Scientist: A phenylalanine sits among the many charged side chains of this site on a bacterial DUF615 domain-containing protein. The target's sequence is: MTKQKEEEFEKPSKSQKKREMSELLSIVKELEALSLKELEVSLDQGLKQKIIELQRIKKGSAKKRQRQHIVKFLSKQDFLFATEDLARLKNSKTAKNQSFREIEILRERLLSNQEEAFESLKDSCPNIDMRKMRTLINLAQQEDEAGSRRNYRELFKVLRNAKELSAKTG

The starting design is a 77-residue minibinder with three helices: SEEDEEDEERAAREIRRLVSAIDYQIFYLGDDAVDDLVEEYDRIMDARAAGAPPSDVIRALRRVLFALLRISRELAR

Predicted structure:
């Protein structure tokens, strides 16, 4: 038994599997609560059909069996993007998302070298070091999408912090 | 071969989709809140740039996205 020098991988315990299935059931219940419009934007066709069928079952053992069917379907399939789509849908309704969308737009305009974006930043954040900002923008523009994009993320963080500081001092 | 080109394109598409989802969650959550996962994400993408097999990259990115989504769901409560 010489596993000590190899990579340490944990095998899912019975408790971990139970927790994972409980999490999947929670996701199924959230999907069940979506309107037909919300389902149209989020889901692959197979999962969507199963959720619509679930919504039509009023109560009882048939409804419980359909939920378990969908949980099993998700456990064997790629539920990751369905969960991510659900998260984006929920986030789209928050003020936090609206603020972050504004920062995302500003970043893209700066990365596209739109002069109005630089003027807007300078006006809204007068204490910002524009020399350092232009350096960071140049570094982000040089990053390859196929690799890590550390400066691209740092640019968002710097813009968010600058806007938060300006809001507090106003 | 044609079959190999299709497999490579499919893997690249999945990686791009995973990267898009991971970037969104990091931006929304704030990278200070999930800095361990951001470090792991950067290591995975550095390995991709260094030629790591696409299947290994996909597997690792899926673990990162799964973890980010769990955090996102916990904070929404």

How is a mutation judged?

Colleague: Each step is compared with the current lead. Structures and outcomes alike come from computational prediction, and neither is measured.

Scientist: What does F27A, in binder helix 1, do?

Colleague: It is expected to enhance affinity greatly, and it becomes the current lead. Phe27 lies against target Arg107, Arg153 and Phe156, whereas alanine rests on Phe100 and Phe156. Binder Asp23 and Asp31 gain salt bridges to target Arg149 and Lys157, so removing the ring may let the binder settle better.

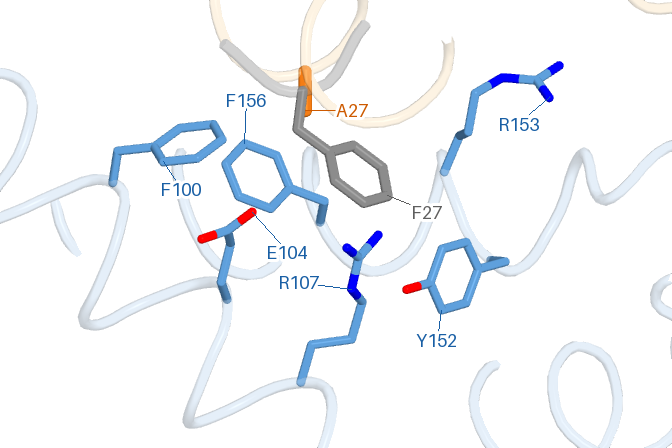
F27A, with the old side chain gray, the new one orange, and target residues including Phe100, Arg153 and Phe156 blue. Dashes in these pictures mark polar contacts in a single prediction; only those that persist from model to model count as bonds in the text.

Scientist: And Y28K, A49V and L65Y, one in each helix?

Colleague: Together they are expected to reduce affinity sharply. Lys28 loses the tyrosine's packing on target Asn91, Lys96 and Phe100 and its hydrogen bonds to Thr94 and Lys96. Val49, like alanine, only grazes the target, while Tyr65 gains a hydrogen bond to target Thr83. The lost ring is a plausible cause, though it isn't isolated.

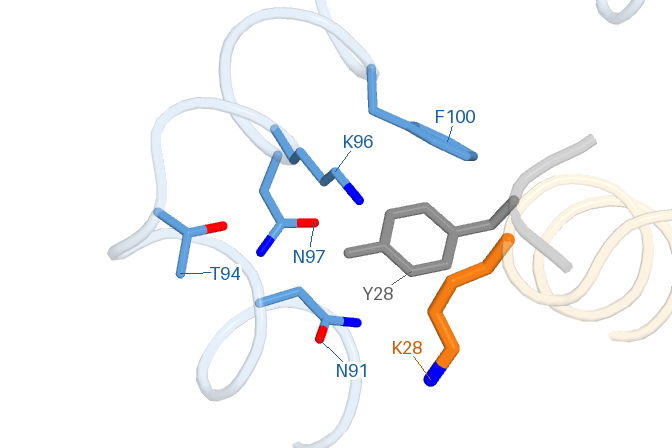
Y28K beside target Asn91, Thr94, Lys96 and Phe100.

Scientist: What about Y24R alone, in helix 1?

Colleague: Reduced affinity is expected. Tyr24 lies against target Arg88 and Phe100 and hydrogen-bonds to Asn91. Arginine gains a salt bridge to target Glu84, but gives up Phe100 and Asn91 and puts a positive charge beside Arg88. Those costs probably outweigh the new bridge.

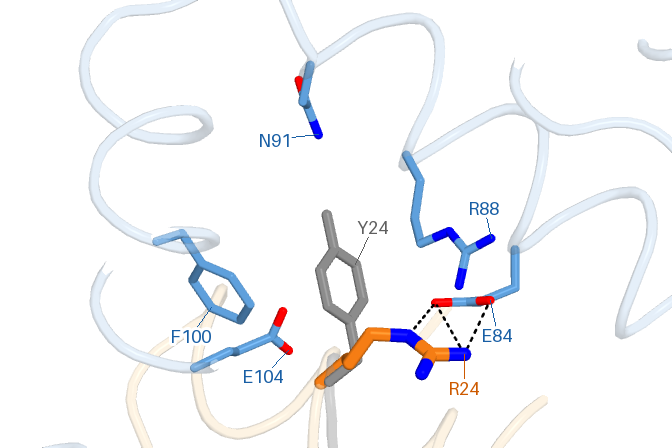
Y24R with target Glu84, Arg88, Asn91 and Phe100.

Scientist: How does A49S fare in helix 2?

Colleague: Predicted affinity is about unchanged, so the current lead keeps alanine. Either small side chain merely brushes Ala146 and Gly147 in a target loop, and the added hydroxyl finds no partner there.

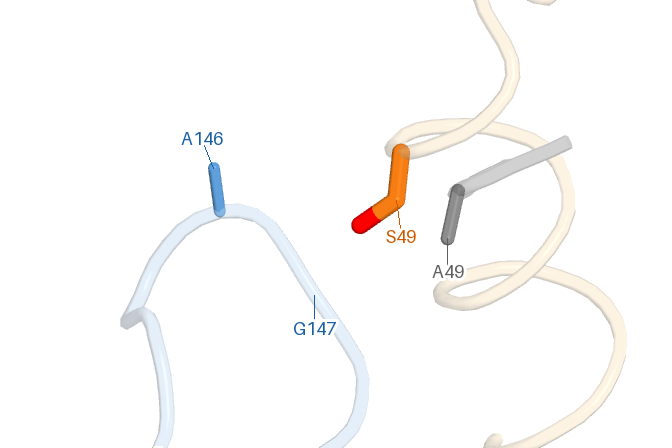
A49S near target Ala146 and Gly147.

Scientist: What follows from R17N and Y24F in helix 1, with R62Q in helix 3?

Colleague: That step is expected to reduce affinity greatly. Arg17's contact with target Phe81 disappears, as do Arg62's salt bridge to Asp78 and its packing on Leu80. Phe24 keeps target Phe100, but leaves Arg88 and has no hydroxyl for Asn91. Any of these losses could contribute.

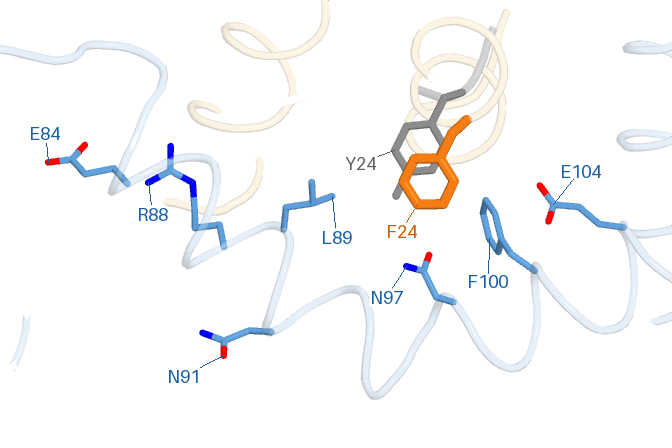
Y24F among target Arg88, Asn91 and Phe100.

Scientist: And A21E and A27H in helix 1, with D42N in helix 2?

Colleague: A large reduction in affinity is expected, and the binder cannot be placed reliably, so its new contacts are unknown. The mutations put an acid where Ala21 meets target Glu84, restore bulk at position 27, and remove the charge that pairs Asp42 with target Arg150 and Arg153. Each could plausibly hurt.

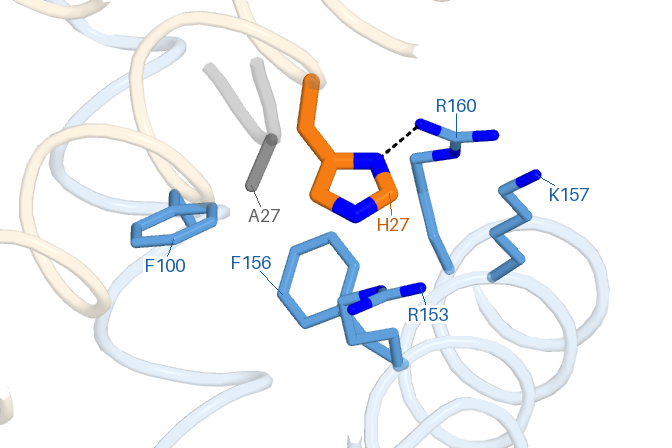
A27H with target Phe100, Arg153 and Phe156.

Scientist: What about R17I and D23W in helix 1, plus V38E in helix 2?

Colleague: These are also expected to reduce affinity greatly, with no trustworthy bound arrangement. In the current lead, Arg17 rests on target Phe81, Asp23 pairs with Arg149, and Val38 skims Arg153. Trading the aspartate for a bulky, neutral ring may matter, but the effects can't be separated.

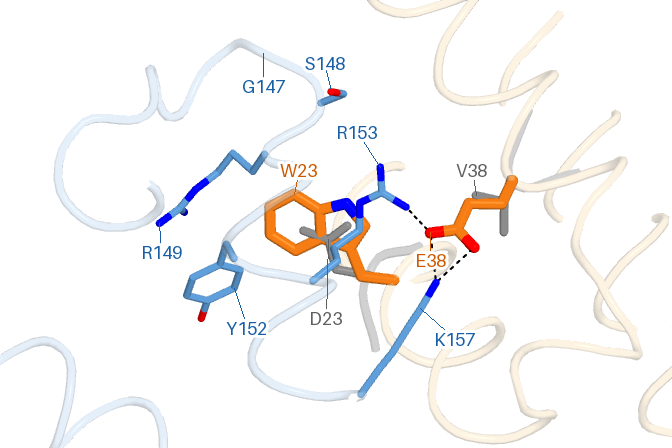
D23W and V38E with target Arg149, Tyr152 and Arg153.

Scientist: How about D46T in helix 2, with R70Q and R73K in helix 3?

Colleague: The combination is expected to reduce affinity. Thr46 loses the aspartate's hydrogen bond to target Ser148 and salt bridge to Arg150. Lys73, though still positive, keeps neither of the arginine's links to target Ser26 and Glu30. Gln70 removes a like charge near target Arg19, apparently too little to compensate.

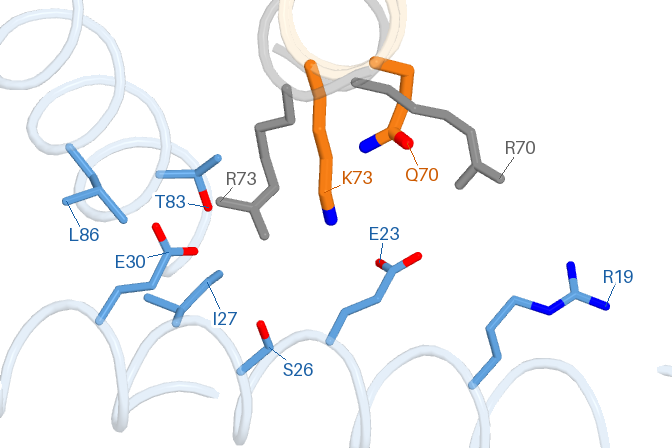
R73K and R70Q with target Arg19, Ser26 and Glu30.

Scientist: What do R59F, R63D and L65R do, all in helix 3?

Colleague: Expected affinity falls steeply. Positions 59 and 63 have no lasting target contact before or after, and Arg65 touches target Leu80 as leucine does. Farther away, binder Tyr28 loses its hydrogen bonds to Thr94 and Lys96. The local contacts don't explain so large a drop.

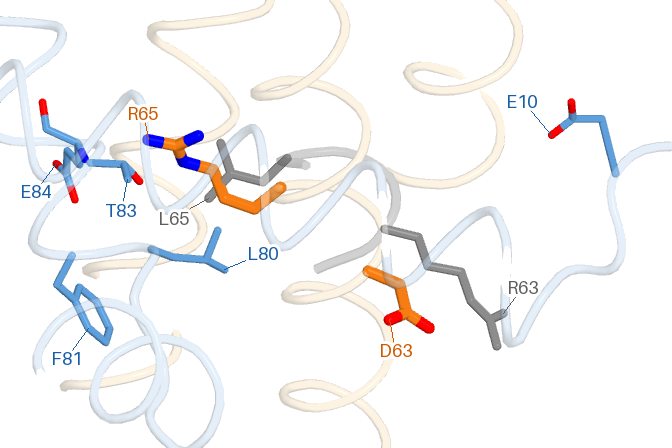
L65R and R63D with target Glu10, Leu80 and Thr83.

Scientist: And Q25F and Y28W in helix 1, with L69R in helix 3?

Colleague: They are expected to enhance affinity, and all three join F27A in the current lead. Phe25 packs against target Ala87, which glutamine only brushes. Trp28 loses the hydrogen bond to target Thr94 but covers Asn97 as well as Asn91, Lys96 and Phe100. Arg69 trades leucine's contacts with target Leu80, Thr83 and Glu84 for packing on Ile27 and salt bridges to Glu23 and Glu30. Broader rings and matched charges may both help, but no single mutation can take the credit.

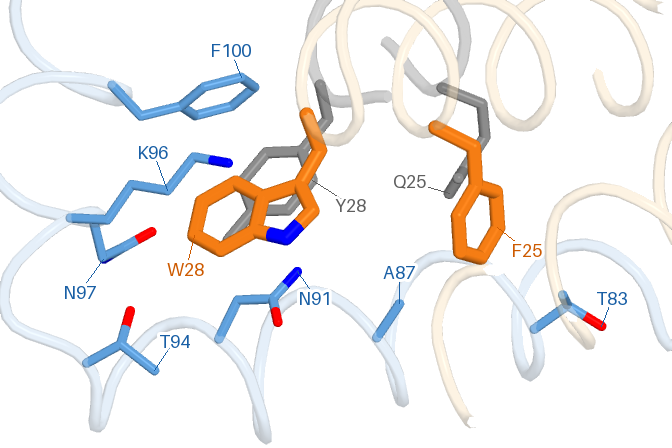
Y28W and Q25F with target Ala87, Asn91, Lys96, Asn97 and Phe100.

Scientist: What does D23Y do in helix 1 of that design?

Colleague: By itself it is expected to reduce affinity greatly. Tyrosine lies against target Arg149, Tyr152 and Arg153 and hydrogen-bonds to the Gly147 backbone, but aspartate's salt bridge to Arg149 is gone. Binder Ile26 also loses its packing on Arg153. This basic patch seems to prefer a small acid to extra contact surface.

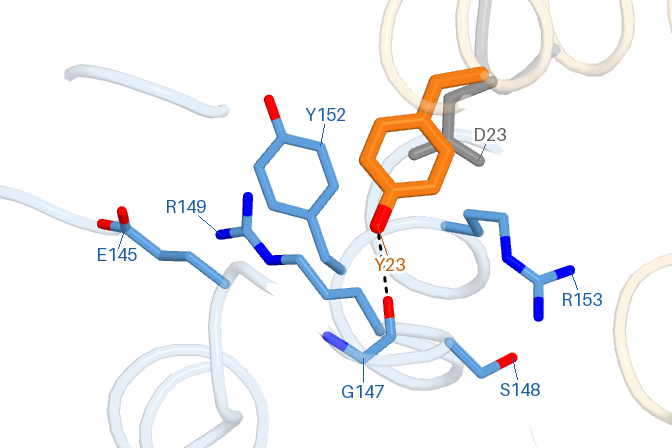
D23Y beside target Gly147, Arg149, Tyr152 and Arg153.

Scientist: And L65Y in helix 3, this time alone?

Colleague: The prediction is for reduced affinity. Leu65 now rests on target Thr83, whereas tyrosine finds no stable contact, and binder Arg17 loses its salt bridge to Asp78. The larger ring may fit this spot less well.

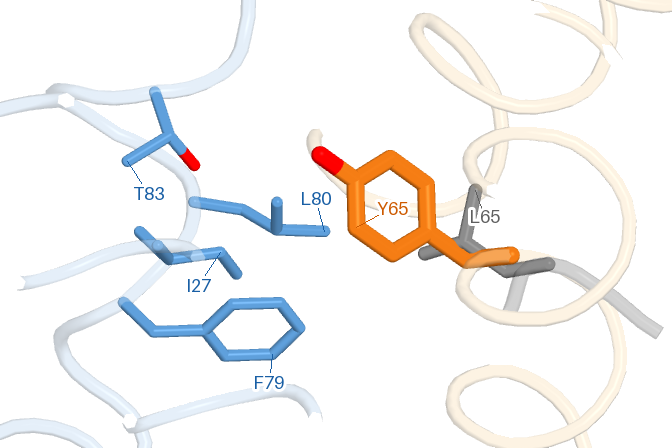
L65Y near target Phe79, Leu80 and Thr83.

Scientist: What about Y24F, Y41H and R69I, one per helix?

Colleague: Affinity is expected to be much reduced, and the binder shifts position. Phe24 retains only target Phe100, losing Glu84, Ala87, Arg88 and the hydrogen bond to Asn91. His41 scarcely reaches target Arg153, where tyrosine packs, and Ile69 cannot form salt bridges to Glu23 and Glu30. The cost may be shared.

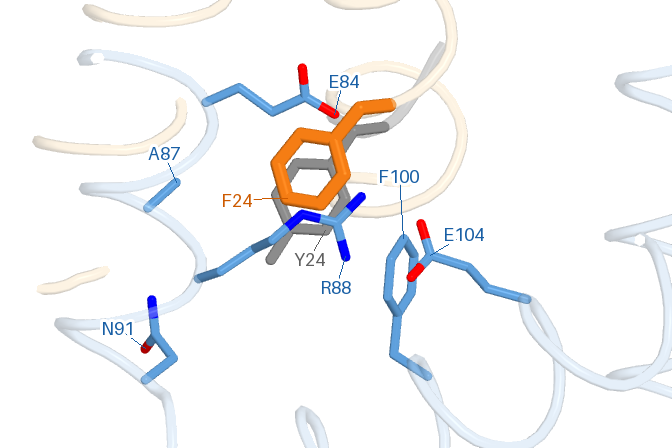
Y24F with target Glu84, Ala87, Arg88, Asn91 and Phe100.

Scientist: How do Y24R and W28Y in helix 1 fare with L75R in helix 3?

Colleague: They are expected to reduce affinity severely, again with a shifted binder. Arg24 pairs with target Asp85 and Glu104, but sits near positive Arg88 and loses the tyrosine's packing. Tyr28 keeps target Phe100 and hydrogen-bonds to Asn97, while leaving Asn91 and Lys96. Position 75 has no steady contact either way. As before, salt bridges seem a poor substitute for Tyr24.

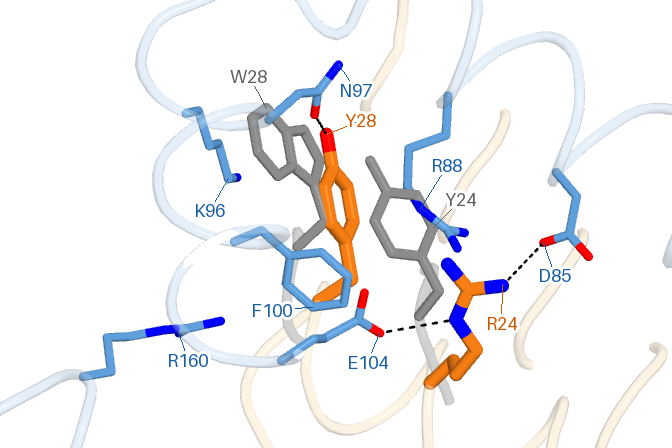
Y24R and W28Y with target Asp85, Arg88, Asn97, Phe100 and Glu104.

Scientist: And R17L in helix 1, G30S in the following loop, and R59K in helix 3?

Colleague: A large loss of affinity is predicted. Leu17 keeps target Leu80 but loses arginine's salt bridge to Asp78. Ser30 loses a faint contact with target Arg160, and Lys59 those with Glu10 and Lys11. The binder moves, and its Asp23 parts from Arg149. The lost charge or a less flexible loop could be responsible.

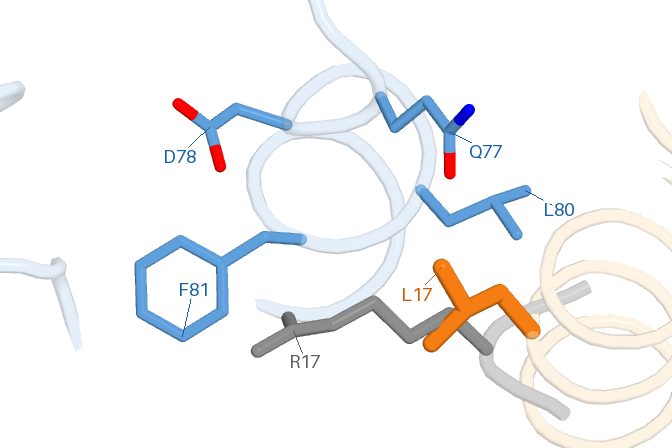
R17L beside target Asp78, Leu80 and Phe81.

Scientist: What does F66L do in helix 3?

Colleague: It is expected to leave affinity much the same, so Phe66 stays. Both side chains lie against target Glu20 and Glu23, with leucine exchanging Phe79 for Leu24 and Leu80. Either hydrophobic residue appears to serve.

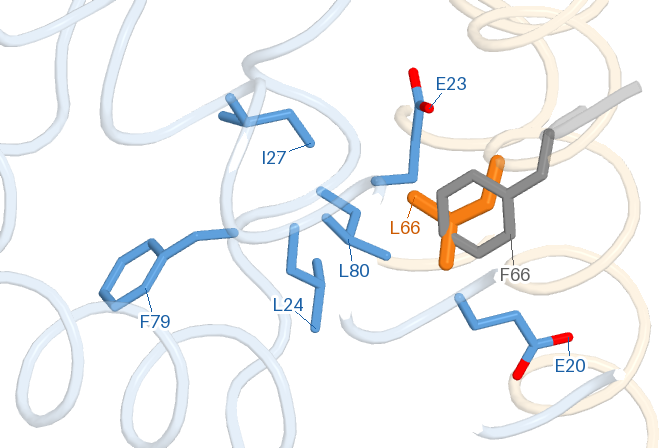
F66L with target Glu20, Glu23, Leu24, Phe79 and Leu80.

Scientist: Which design comes out best overall?

Colleague: The one carrying Q25F, F27A, Y28W and L69R, with a confidently predicted interface and much higher expected affinity than the start: SEEDEEDEERAAREIRRLVSAIDYFIAWLGDDAVDDLVEEYDRIMDARAAGAPPSDVIRALRRVLFALRRISRELAR

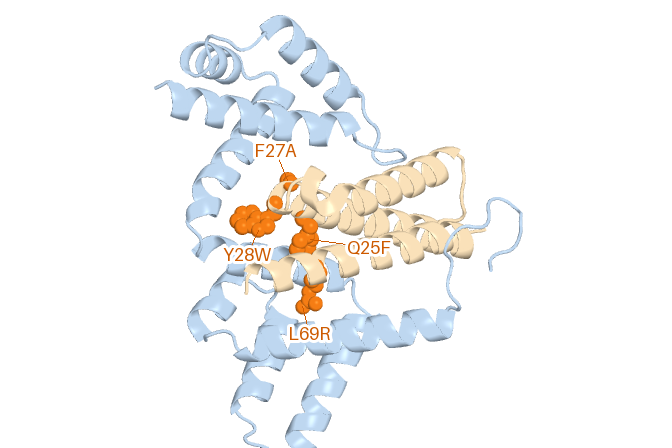
The final complex, with the target pale blue, the binder pale orange and the side chains that differ from the start as orange spheres.

Scientist: So what does this target want from a binder?

Colleague: Around target Phe100, the predictions favor a small alanine at binder position 27 and a tyrosine at 24, which packs while hydrogen-bonding to Asn91. They also favor Phe25 and Trp28 nearby and Arg69 facing target Glu23 and Glu30, although these are supported only as a group.

Matched charges look important elsewhere too. The clearest case is binder Asp23 at target Arg149. Combined steps also suggest keeping Asp42 and Asp46 by target Arg150, Arg17 by Asp78, and Arg73 by Glu30. In helix 3, leucine suits position 65, and either phenylalanine or leucine suits 66.

The predictions argue against bulk at 27, arginine at 24, and tyrosine at 23 or 65, even where the replacement makes new contacts.